Engineer: The target is a Thermaceae 2-amino-4-hydroxy-6-hydroxymethyldihydropteridine diphosphokinase: MHRYAIALGSNLGDRLAYLRQGLALLLQRTDAFELCSSQVYDTDPVGGPEGQNTYLNAAVTFKSRLEPPVLLEHLLAIERQAGRKRHRPNEPRTLDLDLLLCDALRLQTPALTLPHPRMHLRAFVLVPLAEIAPDWVVPGLEQSVGALQARLGTAGVRPTGLRL

The starting binder, our first baseline, is a nanobody: QVQLVESGGGMVQPGGSLRLSCAASGFTFSQFFMSWVRRAPGKGPEWVSTIGGLLGITNYADSVKGRFTISRDNAKNTLYLQMNSLKPEDTALYYCARVGTNSIRDSEYDHWGQGTQVTVSS

Computed backbone of the complex, before any changes:
């Protein structure tokens, strides 16, 4: 039994519908329970062409019996089912699901790194996650999600009040 | 070093079939999603299909659904694409690509093969 944290994002098409579809598929495929979701945030794009749509981002936590590599395979499959097409870096995305944390686990394999190696650098990850799991200590950094979020700030991340 | 080497391309008439292979080395093949991506003359890359390593979950672009079948043999470290009912629009350089993970707004594919040419001429 593991507790997971996942980041969700979309900046193409009906962004909220894609996030909701992603969550629905997650619940169906991953045996997830005790789910907690953040509100939806409107976030600035990082890099890529000028004039890009903003993202909608959210975070969820949940429990699952699935081991991290199996869970990751389901996340990647859900992204493909939602029509994710990546031809070049930073192209618009219908759905992006990123595995951030599993318990206090540290994993480093070529296929999967946990905690996610860049989660602490991204306000659009930390702000939603801090809403629902501020006290979760990130292994290796030995700081809580809330402390990391406070240090990084909220620039480019705006609450919408919408829910998944 | 990660290497991906495609083969099996060639010329075929419309309605024909081809089977592409991609030999993988330098990594634990079964742990990674693998994709086929194609580049038609004068166009950018187009995703074709993806298969997972552990569960074998497959996904297809709408343009190839029902005609193409992705598969893999993890014991032989080989990815396949069976292409049936080929159309002139399928003419492209076909690449084998390894899907990267942990991609918070980063590039999806972290390694590419050299490609194999498929030409469907009427």
């Amino acid at each position: 039994m593991h507790r997971y944290a996942i980041a969700l994002g979309s900046n193409l098409g009906d962004r909220l519908a894609y996030l909701r579809q992603g969550l629905a598929l997650l619940l169906q495929r991953t045996d997830a329970f005790e789910l907690c979701s953040s509100q939806v945030y409107d976030t600035d794009p990082v890099g890529g062409p000028e004039g890009q749509n903003t993202y909608l981002n959210a975070a969820v936590t949940f429990k699952s019996r699935l081991e991290p590599p199996v869970l990751l395979e389901h996340l990647l499959a859900i992204e493909r089912q939602a029509g994710r097409k990546r031809h070049r870096p930073n192209e618009p995305r219908t759905l992006d699901l990123d595995l951030l944390l599993c318990d206090a686990l540290r994993l480093q394999t070529p296929a999967l790194t946990l905690p996610h190696p860049r989660m602490h650098l991204r306000a659009f990850v930390l702000v939603p996650l801090a809403e629902i799991a501020p006290d979760w200590v990130v292994p290796g950094l030995e700081q809580s999600v809330g402390a990391l979020q406070a240090r990084l700030g909220t620039a480019g991340v705006r609450p919408t009040g919408l829910r998944l | 070093q990660v290497q991906l080497v495609e083969s099996g391309g060639g010329m075929v008439q419309p309605g024909g079939s081809l089977r592409l292979s991609c030999a993988a080395s330098g990594f634990t093949f079964s742990q990674f999603f693998m994709s086929w991506v194609r580049r038609a003359p004068g166009k950018g890359p187009e995703w074709v299909s993806t298969i997972g390593g552990l569960l074998g979950i497959t996904n297809y672009a709408d343009s190839v659904k029902g005609r193409f079948t992705i598969s893999r043999d993890n014991a032989k470290n080989t990815l396949y694409l069976q292409m049936n009912s080929l159309k002139p629009e399928d003419t492209a350089l076909y690449y084998c690509a390894r899907v990267g993970t942990n991609s918070i707004r980063d590039s999806e594919y972290d390694h590419w093969g050299q490609g194999t040419q498929v030409t469907v001429s009427s």

Where does it sit?

Analyst: Its CDR2 loop lies along the target helix carrying E73, A77 and R80, while CDR3 reaches toward the target's H116 and R118. Numbering runs sequentially along each chain, without an antibody scheme. All structures and binding changes here are computed predictions, not measurements.

Engineer: Which way does predicted affinity move with the binder replacement L54I?

Analyst: Upward. Both side chains at this CDR2 position rest on target P69, and the backbone hydrogen bond to E73 stays. Isoleucine gives up a contact with V70, so the contacts don't explain the gain. L54I joins the baseline.

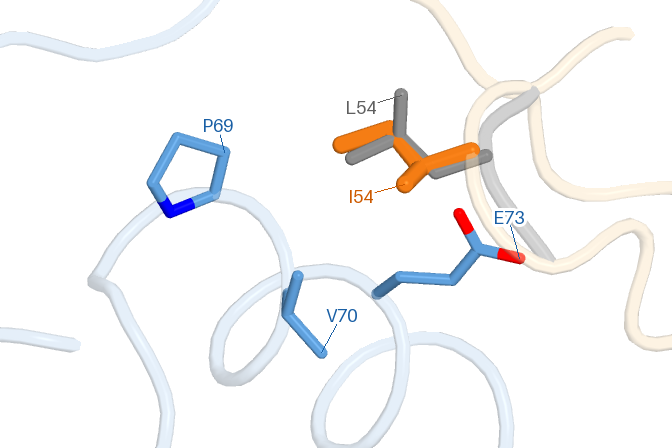
L54I beside target P69, V70 and E73, with the old side chain gray, the new one orange and target residues blue. These views use one predicted model apiece and draw its polar contacts as dashes; the text goes by what most predictions agree on, which may be fewer bonds.

Engineer: Is the D106E candidate predicted to bind worse than the baseline?

Analyst: No, it is equivalent. Either acid in this CDR3 position forms a salt bridge with target R118. The longer glutamate also lies against that arginine, to no evident benefit. D106 stays.

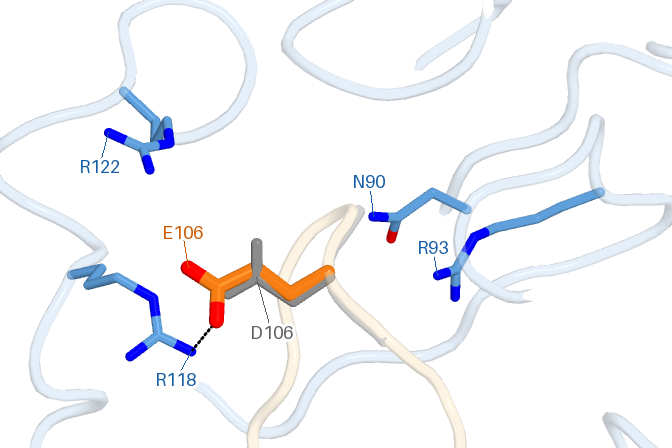
D106E with target N90, R93, R118 and R122.

Engineer: Would Y109F be expected to bind any differently?

Analyst: No, essentially no differently. The CDR3 tyrosine only grazes target R80. Phenylalanine, lacking the hydroxyl, meets target P89, and binder E108 settles against R80. The hydroxyl seems dispensable, but the baseline keeps it.

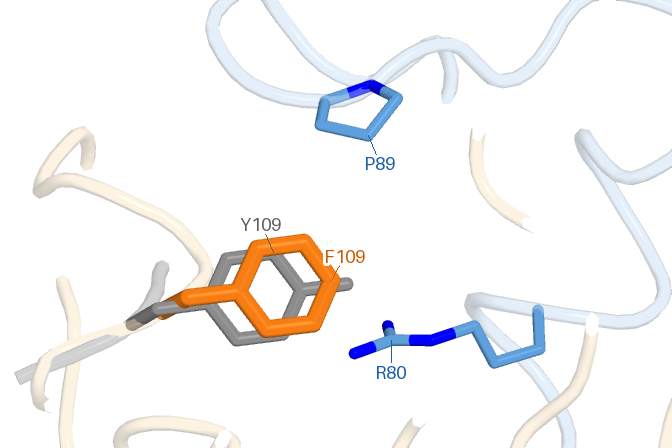
Y109F with target R80 and P89.

Engineer: What's the computed verdict on N59Y?

Analyst: Unfavorable: weaker binding. In CDR2, asparagine lies against target R80. Tyrosine sits on A77 instead, while binder I57 loses both its A77 contact and its backbone hydrogen bond to E73. The ring may crowd its neighbor off the helix. N59 stays.

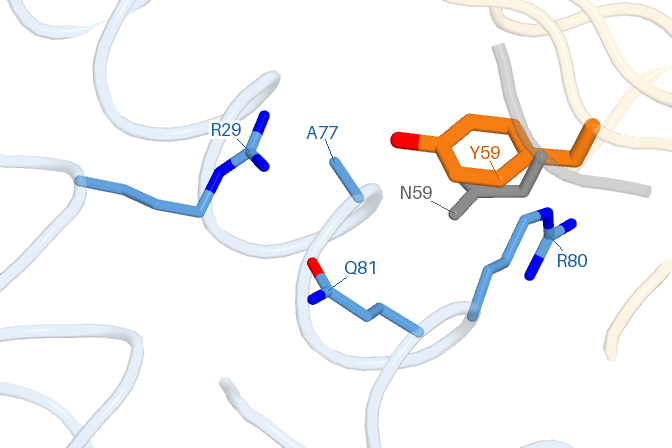
N59Y with target R29, A77, R80 and Q81.

Engineer: What is the modelled net effect of N59Y/E108D?

Analyst: A large net loss in binding. In the baseline, N59 touches target R80, and E108 in CDR3 forms salt bridges with R80 and R86. This candidate cannot be placed reliably on the target, so there are no new contacts to interpret. It is dropped.

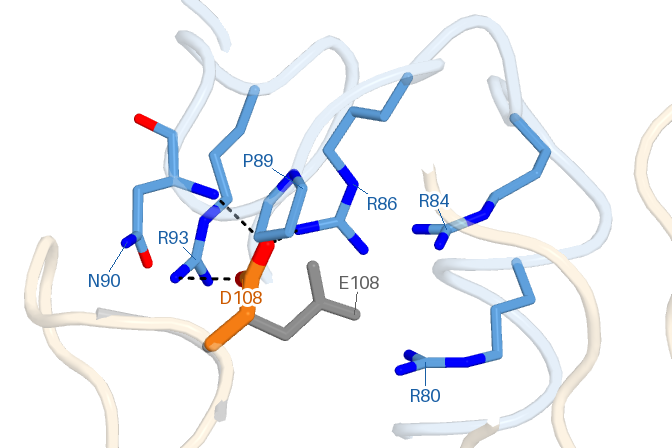
E108D with target R80, R84, R86 and R93.

Engineer: Where does predicted affinity go with E108D alone?

Analyst: Nowhere; it stays put. The shorter acid keeps the bridge to target R80 and trades R86 for R84 and R93. This arginine-rich patch seems to accommodate either acid, suggesting that the pair's loss involves N59Y. E108 stays.

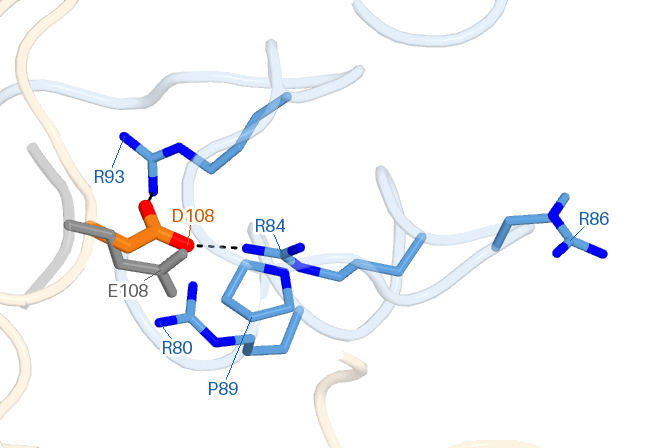
E108D among target R80, R84, R86, P89 and R93.

Engineer: Is I104D computed to be a worse binder than the baseline?

Analyst: No, it is better. The CDR3 isoleucine nestles against target D98, H116, F124 and V125, whereas aspartate forms a salt bridge with R118. Elsewhere, binder W47 and D62 gain contacts with target R84, though K65 brings a like charge near it, and binder N102 and R105 lose hydrogen bonds. Charge pairing plausibly helps, amid wider rearrangement. I104D is carried forward.

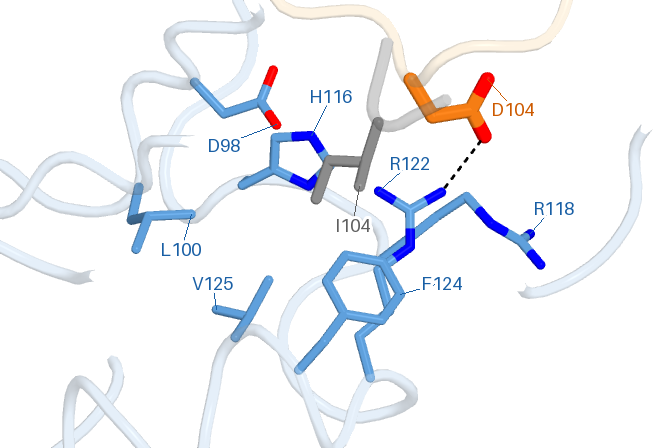
I104D with target D98, H116, R118, F124 and V125.

Engineer: Would T50D change the predicted binding?

Analyst: Not appreciably. The CDR2 threonine hardly reaches target R80 in this baseline. Aspartate makes a salt bridge to it, but binder W47 loses its R80 contact, perhaps cancelling the benefit. T50 stays.

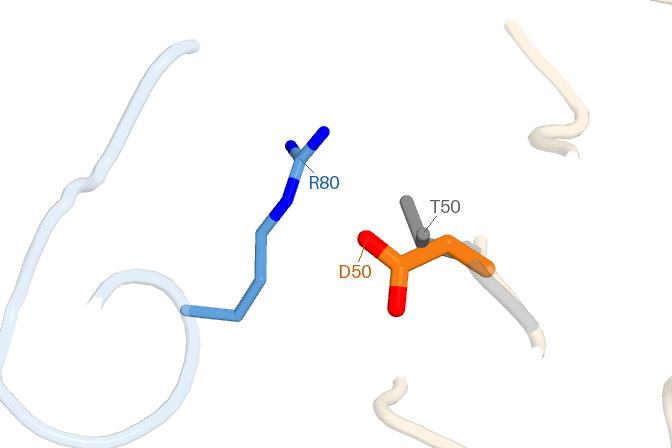
T50D beside target R80.

Engineer: What verdict do the predictions give on T50V/T101I?

Analyst: Unfavorable: much weaker binding. Valine touches target R80, and isoleucine in CDR3 rests on A111 just as threonine does. Binder N59 loses R80, and N102 loses its hydrogen bond to the target's L99 backbone, despite new contacts elsewhere. Both replacements remove a hydroxyl, but neither can be blamed alone, and neither is kept.

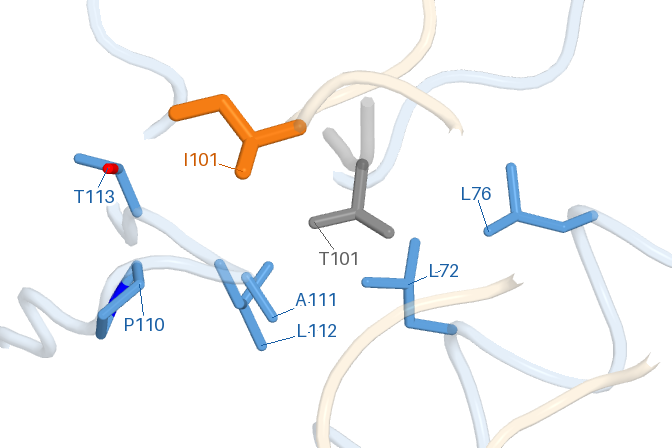
T101I with target L72, L76, A111 and T113.

Engineer: What net effect is expected from L55H?

Analyst: A large loss in binding. This CDR2 leucine covers target V70, E73 and H74, with its backbone hydrogen-bonded to E73. Histidine yields no dependable placement; its more polar ring may suit that helix face poorly. L55 stays.

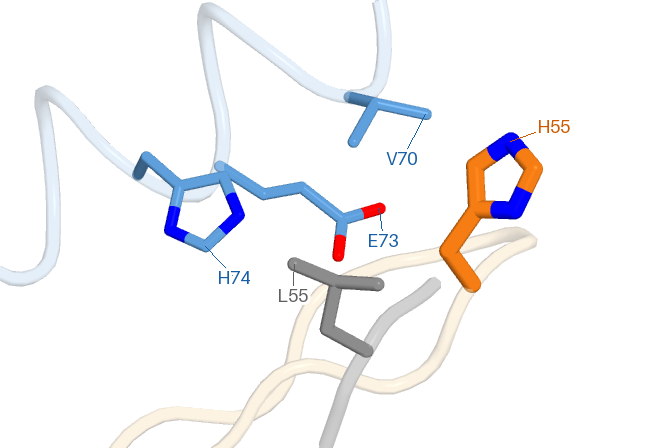
L55H with target V70, E73 and H74.

Engineer: Which direction does modelled affinity take with I54W/I57L?

Analyst: Sharply downward. Both CDR2 positions keep their backbone bonds to target E73. Tryptophan still meets P69, and leucine retains H74 and A77 while adding packing against E73. Farther away, binder W47 and D62 lose target R84. The local contacts don't explain the drop, and the baseline stands.

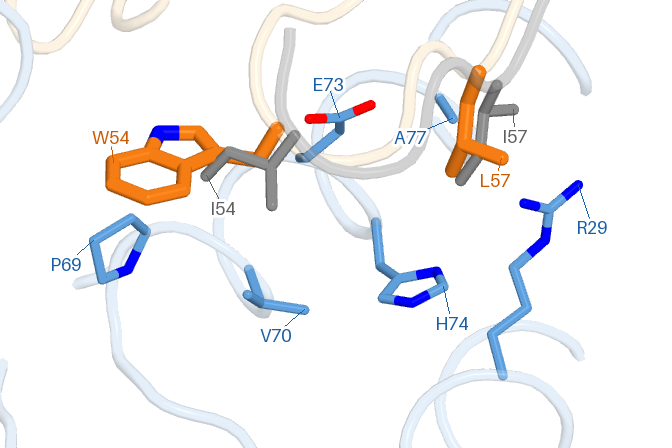
I54W/I57L with target P69, V70, E73, H74 and A77.

Engineer: Is F33A/T101R predicted to bind worse than the baseline?

Analyst: No, it binds better. In CDR1, F33 covers target E73, L76 and A77, while alanine merely brushes L76. At 101, threonine's contact with target A111 gives way to an arginine that lies along L76, forms salt bridges with E79, D96 and D98, and hydrogen-bonds to the L97 backbone. Reaching this acidic cluster plausibly outweighs the nearby positive charge of target R93 and a lost bond from binder N102 to T113. Neither replacement appears alone, so the credit belongs to the pair, and both enter the baseline.

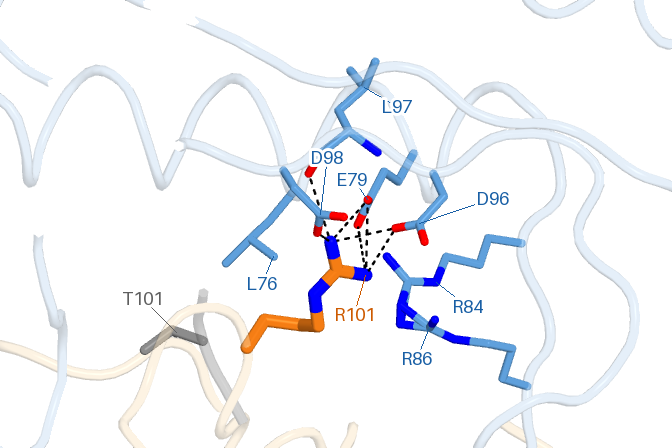
T101R with target L76, E79, D96, L97 and D98.

Engineer: Would I57N bind any differently in the predictions?

Analyst: Yes, far more weakly. Isoleucine lies across target E73, H74 and A77, with a backbone bond to E73. Asparagine scarcely meets them, the binder shifts, and its R101 loses the bridge to target D98. A nonpolar side chain here probably helps seat CDR2. I57 stays.

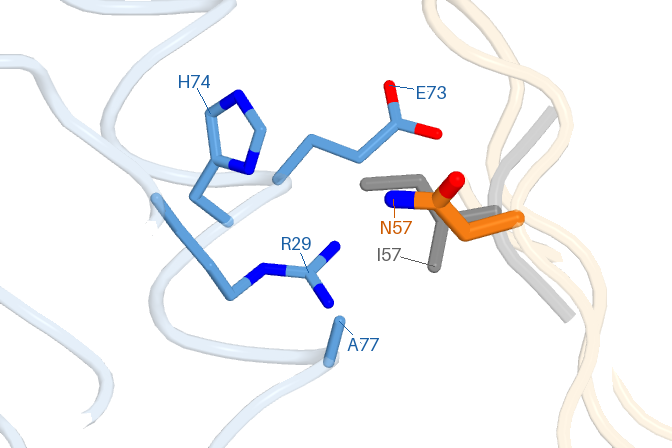
I57N with target R29, E73, H74 and A77.

Engineer: What's the predicted binding verdict on R105I?

Analyst: Indifferent: no real change. In this baseline the CDR3 arginine only skims target R118, and isoleucine finds no lasting contact, so there seems little to lose. R105 stays.

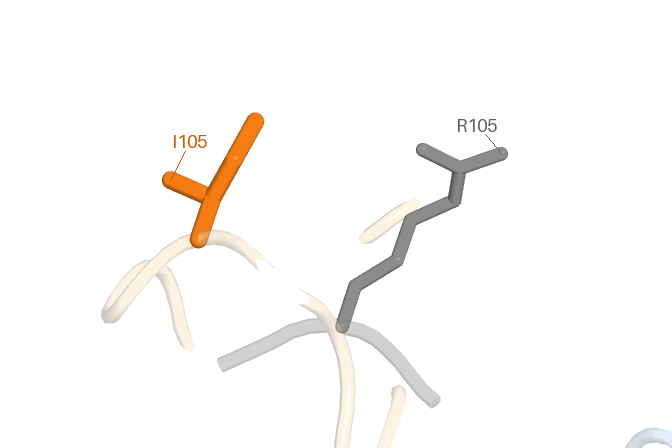
R105I, with the old binder overlaid on the new pose and no target residue near enough to draw.

Engineer: What is the computed net effect of N59F?

Analyst: A large net loss in binding. N59 now hydrogen-bonds to the backbone of target A77 and touches R80. Phenylalanine touches both but cannot make that bond, and binder I54, I57 and R101 lose packing against V70, H74 and L76, respectively. As with tyrosine, a ring seems to disturb the surrounding fit. N59 stays.

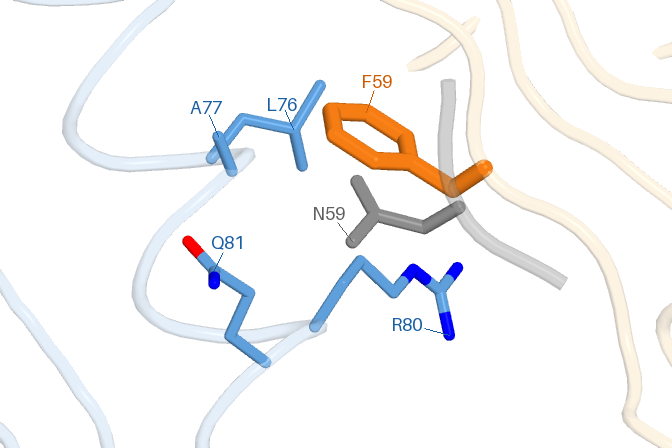
N59F with target L76, A77, R80 and Q81.

Engineer: Which way is affinity expected to move with L55N?

Analyst: Steeply downward. Asparagine holds on to target E73 but loses leucine's contacts with V70 and H74. The binder repositions, and its G56 and I57 lose their backbone bonds to E73. Leucine's nonpolar bulk may hold the loop where those bonds can form, which also fits the histidine result. L55 is retained.

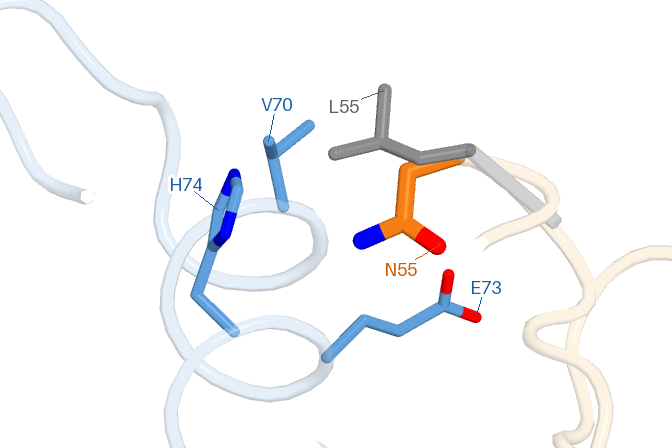
L55N with target V70, E73 and H74.

Engineer: Is I54V/N59D a worse binder than the baseline, as modelled?

Analyst: Yes, much worse. The smaller valine keeps target P69 and E73 but loses V70, which I54 reaches in this baseline. Aspartate stays against R80 without forming a salt bridge, and lacks asparagine's bond to A77. The binder moves, and its R101 loses the D98 bridge. Either replacement could be responsible; neither is kept.

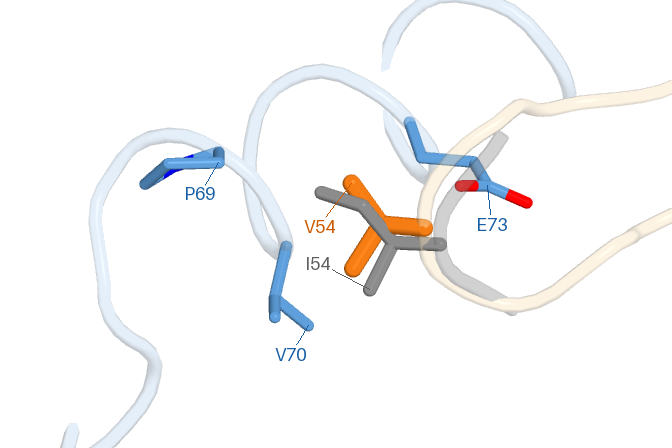
I54V with target P69, V70 and E73.

Engineer: Would L55R/N102M leave predicted binding any different?

Analyst: Yes, weaker. Arginine keeps leucine's contacts with target V70 and E73 but not H74. In CDR3, N102 touches target L72 and L99 and hydrogen-bonds to the backbones of L99 and T113. Methionine, lacking the amide, makes only glancing contact with T113, P117 and R118, and the binder shifts. The two effects can't be separated, and the baseline stands.

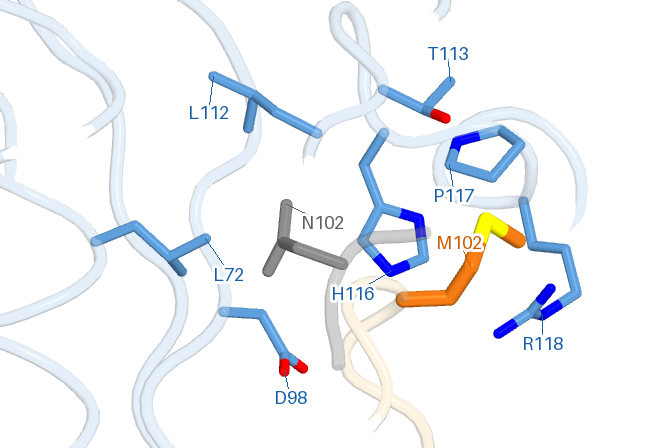
N102M with target L72, T113, P117 and R118.

Engineer: Which design comes out best overall?

Analyst: F33A/L54I/T101R/I104D, predicted to bind far better than the start, with a confidently modelled interface: QVQLVESGGGMVQPGGSLRLSCAASGFTFSQFAMSWVRRAPGKGPEWVSTIGGILGITNYADSVKGRFTISRDNAKNTLYLQMNSLKPEDTALYYCARVGRNSDRDSEYDHWGQGTQVTVSS

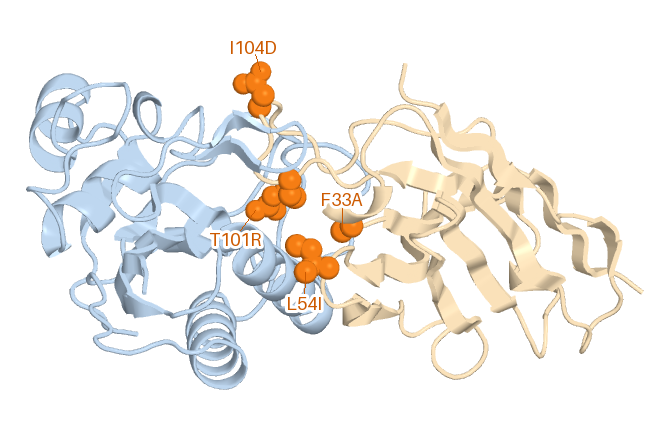
The final complex, with the target pale blue, the binder pale orange and side chains that differ from the start as orange spheres.

Engineer: So what does this target want from a binder?

Analyst: The predictions favor a CDR2 whose backbone, from 53 to 57, hydrogen-bonds to target E73, with aliphatic I54, L55 and I57 covering the surrounding helix and a small amide at 59 bonding to A77. In CDR3, they favor arginine at 101 reaching target E79, D96 and D98, accompanied by alanine at 33 in CDR1. The favored design also has asparagine at 102 bonding to the target's strands, acids at 104 and 106 near target R118, and an acid at 108 facing R80. Either acid serves at 106 or 108 as a single replacement, and T50D, R105I and Y109F make little difference.

They disfavor polar replacements at binder positions 55 and 57 and aromatic rings at 59. T50V/T101I, I54W/I57L, I54V/N59D and L55R/N102M are also predicted to weaken binding, though those warnings apply to the pairs.